Student: The residue that catches my eye on RraB, a bacterial inhibitor of ribonuclease E, is a phenylalanine on one of its strands, where a lysine and an arginine from the starting minibinder both rest.

The target sequence is: MIDLPDDENGDVLRRMVARGDDLSRPRIVDFTQVFPTEAAARAFAAKAEADGLFAVVAMTETAENLPWDVVIEHAIAPSHAAVTALELQLAAMAESFGGRADGWGCESVIGDEPLQRPLR

The starting binder is: MIEELIEKALEENNEEKLEELLRKVFGENPGYIYQYEKIMKGAREFFYGEMSEEQKEEFIDRLRRAVRRVLRKIKGKEEEEEDGSYSKRRFRQ

Computed backbone of the complex, before any changes:
């Protein structure tokens, strides 16, 4: 039984384990930051890519005040510590461009199927 | 499913079909033009570049994720667990 902290990230990770996910297996985890303008989003993405991260910019009409997304994709085994540390790092970077964090997600890794290999 | 058609187009080296499918998912949705441009650049590397098998798998995985994200946002889905994925979403203003 995995003893995860009692917070939002812990809740997500517990649901993954409950459905058979193996948190020790690496997979691509995406982290979303949202921004008020195209210029802010593109500046954040450029900074992230200069730091070696993979970044994708998009706009979502349903995000009324912060419609510009930057999704950061990074390969990790999603332990609570690893996900939380990167989430906080990206949130702090986003705030310097006027944005904020908007969550994270990943695909399940269940059973004996080969590990997905992230971009190196 | 559109995801399966996209993967088949990649396997068959059918750039025309891939571009048609990606245009429907990304290019006809104005907010996703930058994502589309990045994906098409990657597709050209997939077809004509020197990708290892691992790099090809990584590209396919990234493309599948991008397609799923766009489809979820367009459809307005909030619970991703039913699609074999997990997420946390923070409160938007």
């Amino acid at each position: 039984m995995i003893d995860l902290p009692d917070d939002e990230n812990g809740d997500v990770l517990r649901r993954m384990v409950a459905r058979g996910d193996d948190l020790s297996r690496p997979r691509i985890v995406d982290f979303t930051q949202v921004f008020p303008t195209e210029a802010a989003a593109r500046a954040f993405a450029a900074k992230a890519e200069a730091d070696g991260l993979f970044a994708v910019v998009a706009m979502t009409e349903t995000a009324e005040n912060l419609p510009w997304d930057v999704v950061i994709e990074h390969a990790i085994a999603p332990s609570h510590a690893a996900v939380t540390a990167l989430e906080l790092q990206l949130a702090a970077m986003a705030e310097s461009f006027g944005g904020r964090a908007d969550g994270w997600g990943c695909e399940s890794v269940i059973g004996d199927e080969p590990l997905q290999r992230p971009l190196r | 499913m559109i995801e399966e058609l996209i993967e088949k187009a990649l396997e068959e080296n059918n750039e025309e079909k891939l571009e048609e499918l990606l245009r429907k998912v990304f290019g006809e949705n104005p907010g996703y033009i930058y994502q589309y441009e990045k994906i098409m650049k990657g597709a050209r590397e997939f077809f004509y570049g020197e990708m290892s098998e691992e790099q090809k798998e990584e590209f396919i995985d990234r493309l599948r994720r991008a397609v799923r994200r766009v489809l979820r946002k367009i459809k307005g889905k909030e619970e991703e667990e039913e699609d074999g994925s997990y997420s946390k979403r923070r409160f938007r203003q």

Tutor: That is the target's Phe54, near its acidic Glu49 and Glu73. Every structure and effect on binding here comes from computation, not experiment. Mutations are always in the binder, and each mutant is compared with the current lead, initially the starting design.

Student: Binder Ser85, on a short strand, only grazes target Cys106, Glu107 and Ser108. Is serine 85 to phenylalanine likely to gain or lose affinity?

Tutor: Likely to gain a great deal, and this becomes the current lead. The ring lies against target Gly105, Cys106 and Glu107. Glycine has no side chain, so it probably leaves room for a flat ring to cover surface that serine cannot.

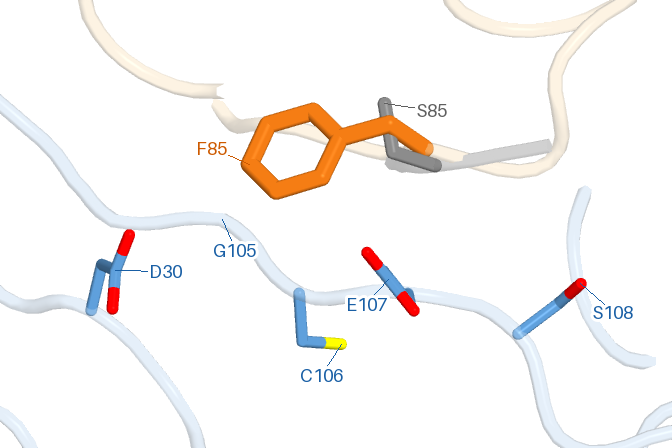
Serine 85 to phenylalanine near target Gly105, Cys106 and Glu107, with the old side chain gray, the new one orange and target residues blue. Only one of the repeated predictions is pictured each time, with dashes for its possible hydrogen bonds; the text counts only contacts that most of the models share.

Student: What's the likely effect of glutamate 57 to glutamine? It sits in the binder's fourth helix, with no lasting target contact.

Tutor: Likely no real change, so the lead stays. Glutamine finds no partner either, which suggests this charge matters little.

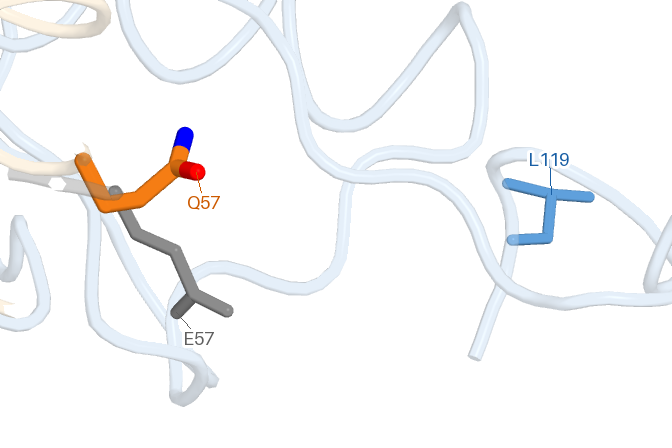
Glutamate 57 to glutamine, with target Leu119.

Student: I'm thinking about arginine 72 to serine with arginine 89 to glutamate. Helical Arg72 forms a salt bridge with target Asp30, and the loop backbone at Arg89 hydrogen-bonds to target Glu8. Worth it?

Tutor: Probably not; binding is predicted to fall. Ser72 loses the bridge, Glu89 only brushes target Glu8 and Gly103, and binder Lys38 loses its bridge to target Glu49. Removing positive charge beside acidic residues may be the cost, though either mutation could be responsible.

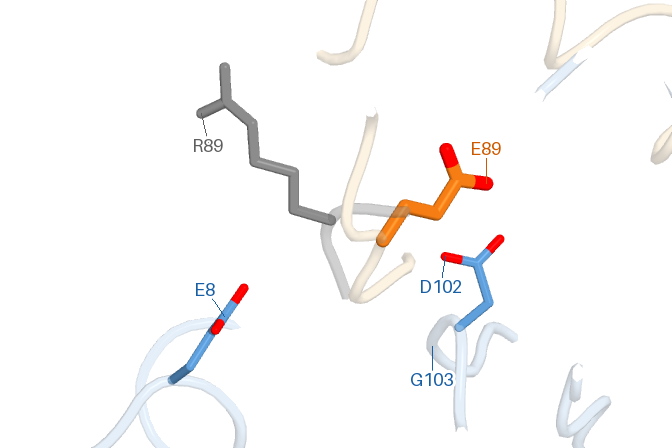
Arginine 89 to glutamate, with target Glu8, Asp102 and Gly103.

Student: If aspartate 61 to glycine and lysine 73 to arginine were made in the fourth helix, would binding suffer? Asp61 hardly reaches target Arg117, while Lys73 rests on target Thr60.

Tutor: No, it is predicted to improve, and both enter the current lead. Arg73 keeps Thr60 and adds a hydrogen bond to target Thr62 and a salt bridge to target Asp69. Gly61 just skims target Pro118. Arginine's broad charged tip can serve several partners, but the gain belongs to the pair.

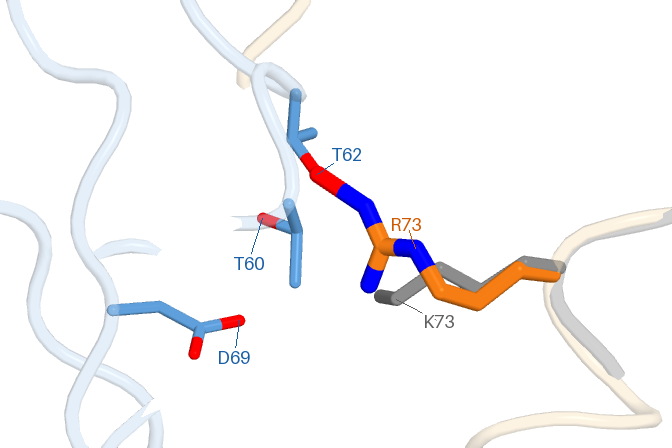
Lysine 73 to arginine, with target Thr60, Thr62 and Asp69.

Student: Assess whether arginine 62 to glutamate, arginine 68 to tyrosine and glutamate 81 to glutamine damage binding. These helical residues respectively lie on target Phe54, pair with target Glu107 and pair with target Arg15.

Tutor: They do; predicted binding suffers badly, and no reliable complex emerges. Two charge pairs are removed and an acid is introduced near target Glu73, any of which might contribute.

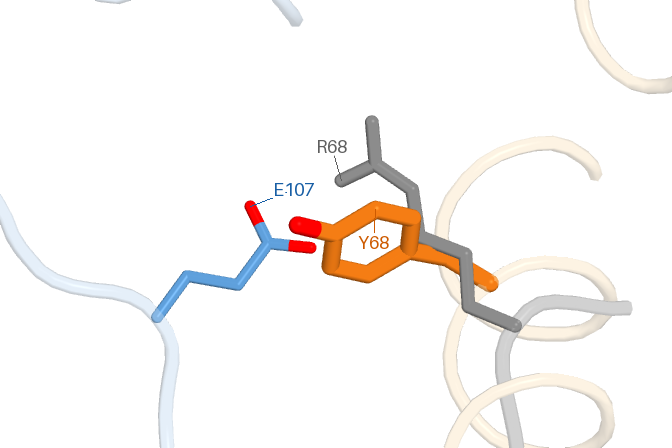
Arginine 68 to tyrosine, with target Glu107.

Student: Binder Tyr34, in the third helix, leans on target Arg42, and Glu57 now grazes target Pro118. Would tyrosine 34 to aspartate with glutamate 57 to glutamine gain or lose affinity?

Tutor: Likely neither; affinity probably holds, and the lead is unchanged. Gln57 has no stable partner, while Asp34 forms a salt bridge with Arg42 that plausibly makes up for the ring.

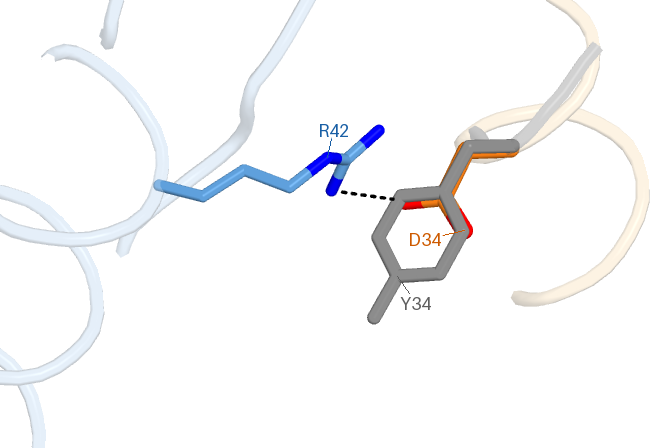
Tyrosine 34 to aspartate, with target Arg42.

Student: What should I expect from arginine 62 to threonine with arginine 69 to asparagine? Arg62 covers target Phe54, and Arg69, on the same helix, bridges target Asp30 and Glu73 while touching Val71.

Tutor: Likely a large loss in binding, with no dependable placement on the target. Both replacements are short and neutral, so they presumably cannot reach across the sheet or complement its acids.

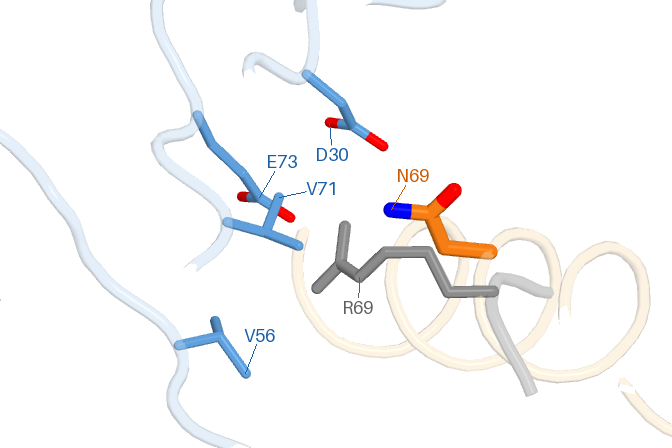
Arginine 69 to asparagine, with target Asp30, Val71 and Glu73.

Student: Is arginine 73 to lysine with phenylalanine 85 to tyrosine worthwhile? Arg73 engages target Thr60, Thr62 and Asp69, and Phe85 covers target Gly105 through Glu107.

Tutor: Not for binding; no change is expected, so the lead stands. Tyr85 keeps the packing and hydrogen-bonds to target Asp30, but binder Arg69 and Arg72 lose their bridges to that acid. Lys73 retains only Thr60. Gains and losses may cancel.

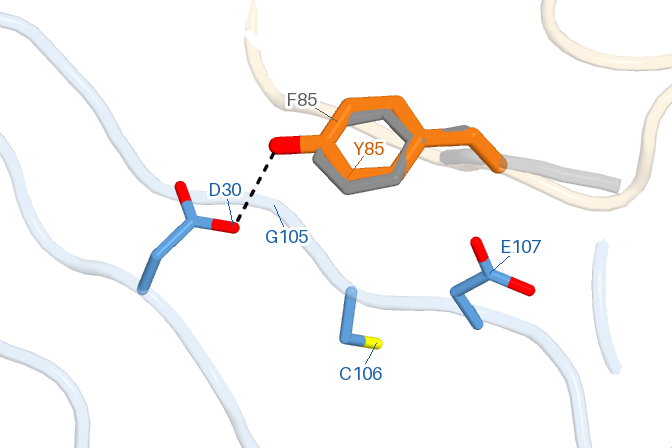
Phenylalanine 85 to tyrosine, with target Asp30, Gly105, Cys106 and Glu107.

Student: Would binding suffer with lysine 38 to threonine, arginine 69 to leucine and phenylalanine 85 to isoleucine? Helical Lys38 here lightly touches target Glu49 and Ala55, Arg69 bridges Asp30 and Glu73, and Phe85 lies over Gly105.

Tutor: Yes, severely by prediction, and the binder's position becomes uncertain. Leucine cannot pair with acids and isoleucine lacks a flat face, but I can't divide the blame among the three.

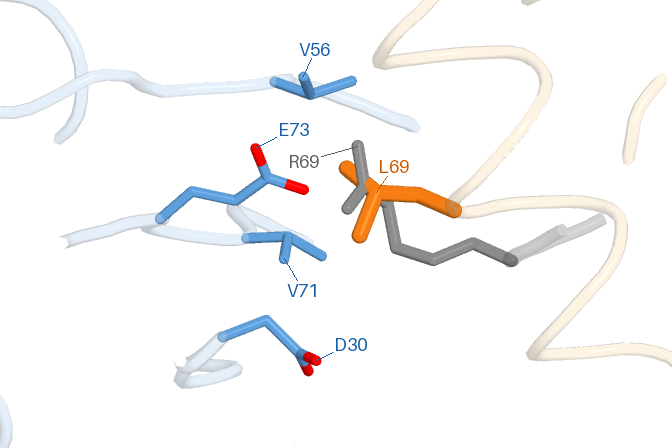
Arginine 69 to leucine, with target Asp30, Val71 and Glu73.

Student: Does arginine 92 to leucine damage binding? It is in the binder's tail, just brushing target Thr62.

Tutor: It doesn't; predicted binding is stable, and the lead remains. Leucine's contact is equally faint, so the position seems peripheral.

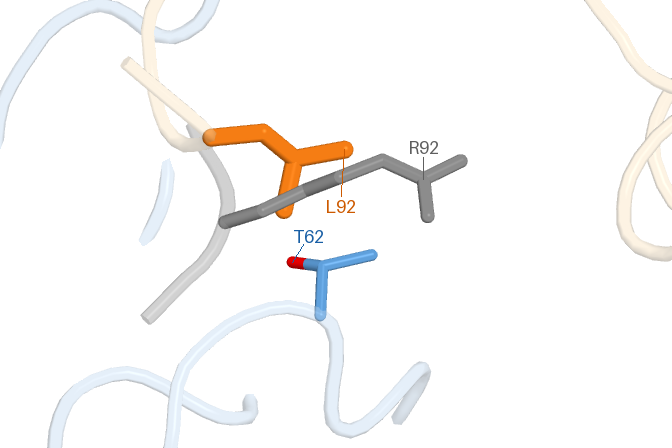
Arginine 92 to leucine, with target Thr62.

Student: Gly84 and Arg89 flank the binder's strand, one bonding through its backbone to target Ser108, the other pairing with target Asp102. Is glycine 84 to leucine with arginine 89 to leucine likely to gain or lose affinity?

Tutor: Likely to lose heavily, with no trustworthy binding arrangement. Glycine may permit a backbone shape that leucine resists, and leucine cannot replace the salt bridge.

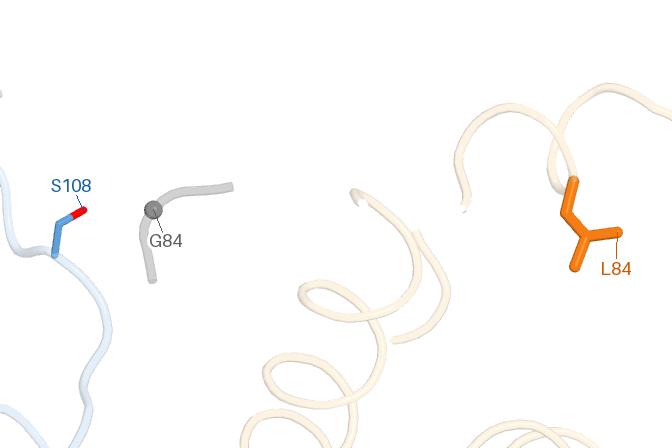
Glycine 84 to leucine, with target Ser108.

Student: What's the likely effect of glutamine 35 to valine, glutamate 57 to glutamine and arginine 64 to phenylalanine? All are helical: Gln35 rests on target Val56, while Glu57 and Arg64 skim target Pro118 and Arg117.

Tutor: Likely a gain in binding, and all three join the current lead. Val35 stays on Val56, and binder Lys38 regains contact with target Phe54. Gln57 and Phe64 only graze target Arg120 and Leu119. Valine against valine is a good nonpolar match, but these contacts don't establish what drives the gain.

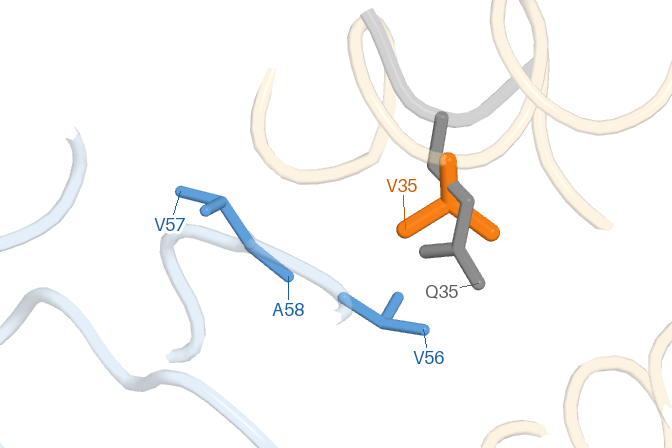
Glutamine 35 to valine, with target Val56, Val57 and Ala58.

Student: How about tyrosine 34 to valine with arginine 68 to tyrosine? Tyr34 now hydrogen-bonds to target Glu38 and Arg42 and touches Trp68; Arg68 brushes target Glu107 and the tail. Worth it?

Tutor: Probably not; binding is predicted to drop sharply. Val34 touches target Arg42 and Val57 without hydrogen bonds, and Tyr68 has no persistent contact. Since aspartate was tolerated at 34, losing a polar partner for Arg42 may matter more than losing size, though the change at 68 could be responsible.

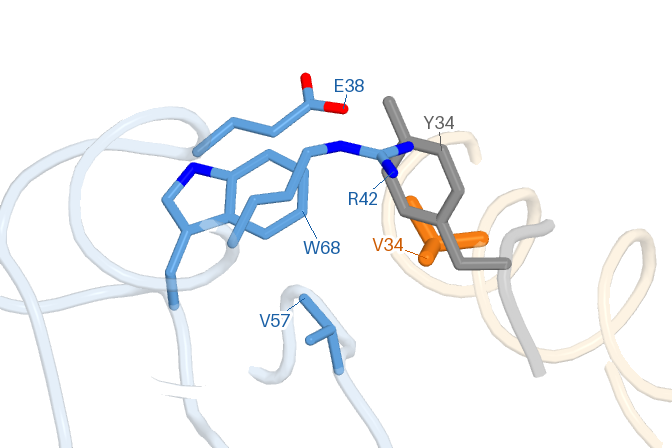
Tyrosine 34 to valine, with target Glu38, Arg42, Val57 and Trp68.

Student: If arginine 62 to valine and phenylalanine 64 to valine were made, would binding suffer? Arg62 sits on target Phe54, and Phe64 grazes target Leu119.

Tutor: Yes, the predicted loss is large. The binder shifts, Val62 meets target Arg117 through Leu119, and Val64 loses touch. Binder Arg65 also gives up its bridge to target Glu73, so the new tail contacts seem a poor trade.

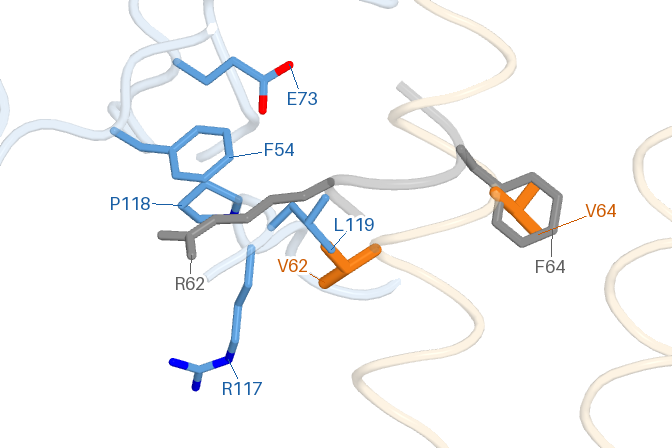
Arginine 62 to valine and phenylalanine 64 to valine, with target Phe54, Glu73 and Arg117 through Leu119.

Student: Assess whether arginine 65 to glutamate with arginine 90 to leucine harms binding. Helical Arg65 touches target Ile28 and bridges Glu73; Arg90, in the tail, rests on target Asp102.

Tutor: It does; modelled binding suffers greatly, and no convincing complex forms. Glu65 would face another acid, so repulsion is plausible, although losing Arg90 may contribute.

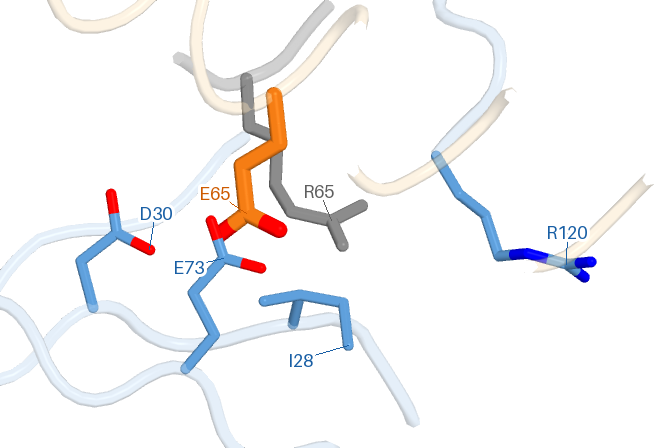
Arginine 65 to glutamate, with target Ile28, Asp30 and Glu73.

Student: Would glutamate 11 to leucine, tyrosine 34 to aspartate and arginine 92 to leucine gain or lose affinity? Glu11, in the first helix, has no target partner, Tyr34 bonds to target Glu38 and Arg42, and Arg92 grazes target Thr62.

Tutor: Likely neither, so the lead holds. Leu11 stays unengaged, Leu92 settles against Thr62, and Asp34 again pairs with Arg42. These contacts may offset binder Val35 leaving target Val56 and binder Lys38 leaving target Glu49 and Phe54.

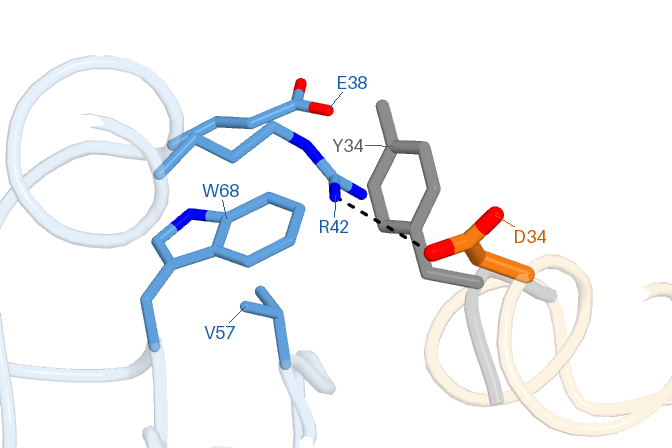
Tyrosine 34 to aspartate, with target Glu38, Arg42, Val57 and Trp68.

Student: What's the likely effect of glycine 31 to tyrosine with arginine 62 to valine? Gly31, in a loop, makes a backbone hydrogen bond with target Met59, and Arg62 lies on target Phe54.

Tutor: Likely a steep loss in binding. Val62 still touches Phe54. Tyr31 lies against target Ala58 through Thr60 without the backbone bond, and binder Tyr32 and Arg73 lose their packing there. The ring may crowd them out, though the missing arginine could also matter.

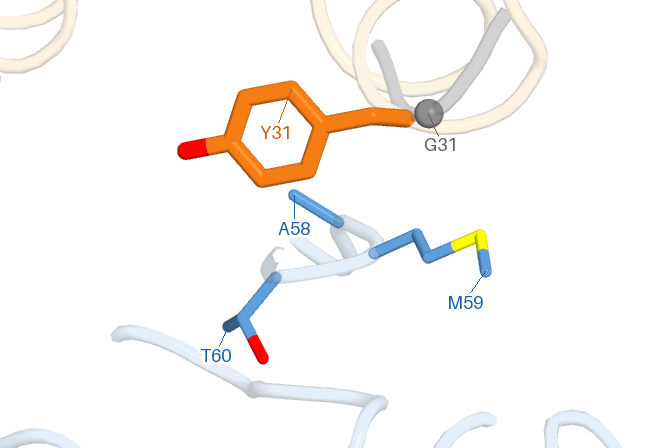
Glycine 31 to tyrosine, with target Ala58, Met59 and Thr60.

Student: I'm considering tyrosine 32 to phenylalanine, glycine 61 to phenylalanine and glycine 84 to proline. Loop residue Tyr32 covers target Ala58 and Thr60, Gly61 skims target Leu119, and Gly84 bonds to target Ser108. Worth it?

Tutor: Probably not; a large fall in binding is predicted. Phe32 keeps its contacts, but the binder moves: Phe61 meets target Ile28, Glu107 and Gln116, and Pro84's backbone bonds to target Arg19 instead. Binder Arg69 loses target Asp30. Bulk at 61 or proline's rigid backbone, which cannot donate a hydrogen bond, may explain it.

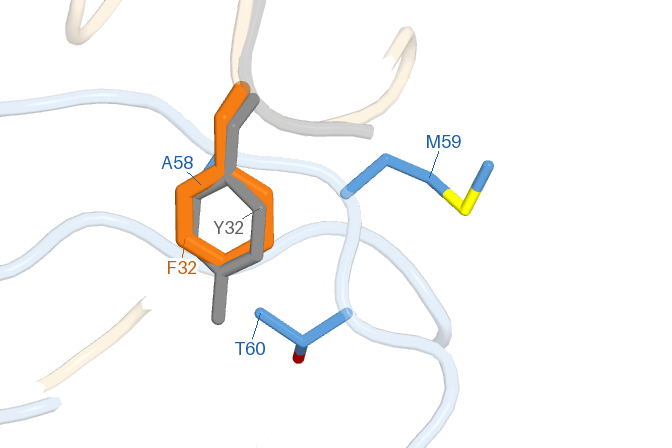
Tyrosine 32 to phenylalanine, with target Ala58, Met59 and Thr60.

Student: Which design comes out best, and what does this target want?

Tutor: The current lead, predicted to bind far better than the start, with a confidently modelled interface. It carries Val35, Gln57, Gly61, Phe64, Arg73 and Phe85.

Its sequence is: MIEELIEKALEENNEEKLEELLRKVFGENPGYIYVYEKIMKGAREFFYGEMSEEQKQEFIGRLFRAVRRVLRRIKGKEEEEEDGFYSKRRFRQ

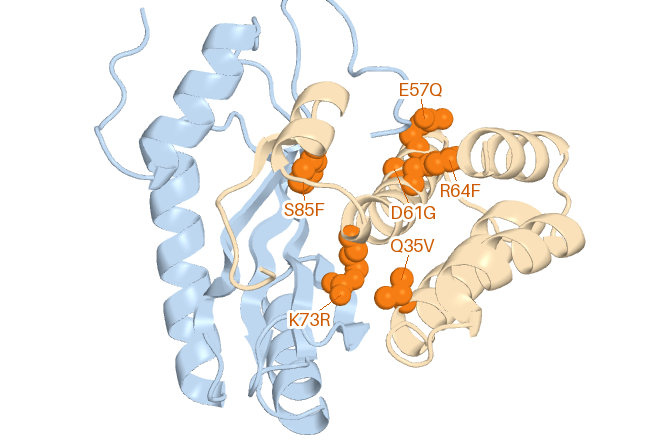
The whole final complex, with the target pale blue, the binder pale orange and side chains that differ from the start as orange spheres.

Tutor: The predictions most clearly favor an aromatic ring at binder position 85 over target Gly105 through Glu107, with binder Tyr86 and Lys88 pairing their backbones with target Cys106 and Trp104.

The remaining preferences are inferred from combined mutations. They favor arginines at binder 62, 65 and 69, spanning target Phe54, Glu73 and Asp30, and a long basic residue at 73 beside target Thr60. Binder 34 suits tyrosine or aspartate facing target Arg42, 35 suits valine against target Val56, and 38 suits lysine near target Glu49. Positions 11, 57 and 92 appear forgiving.

The predictions argue against replacing binder Gly31 or Gly84, whose backbones bond to target Met59 and Ser108, and against putting short, nonpolar or acidic side chains where arginines meet the target's acids.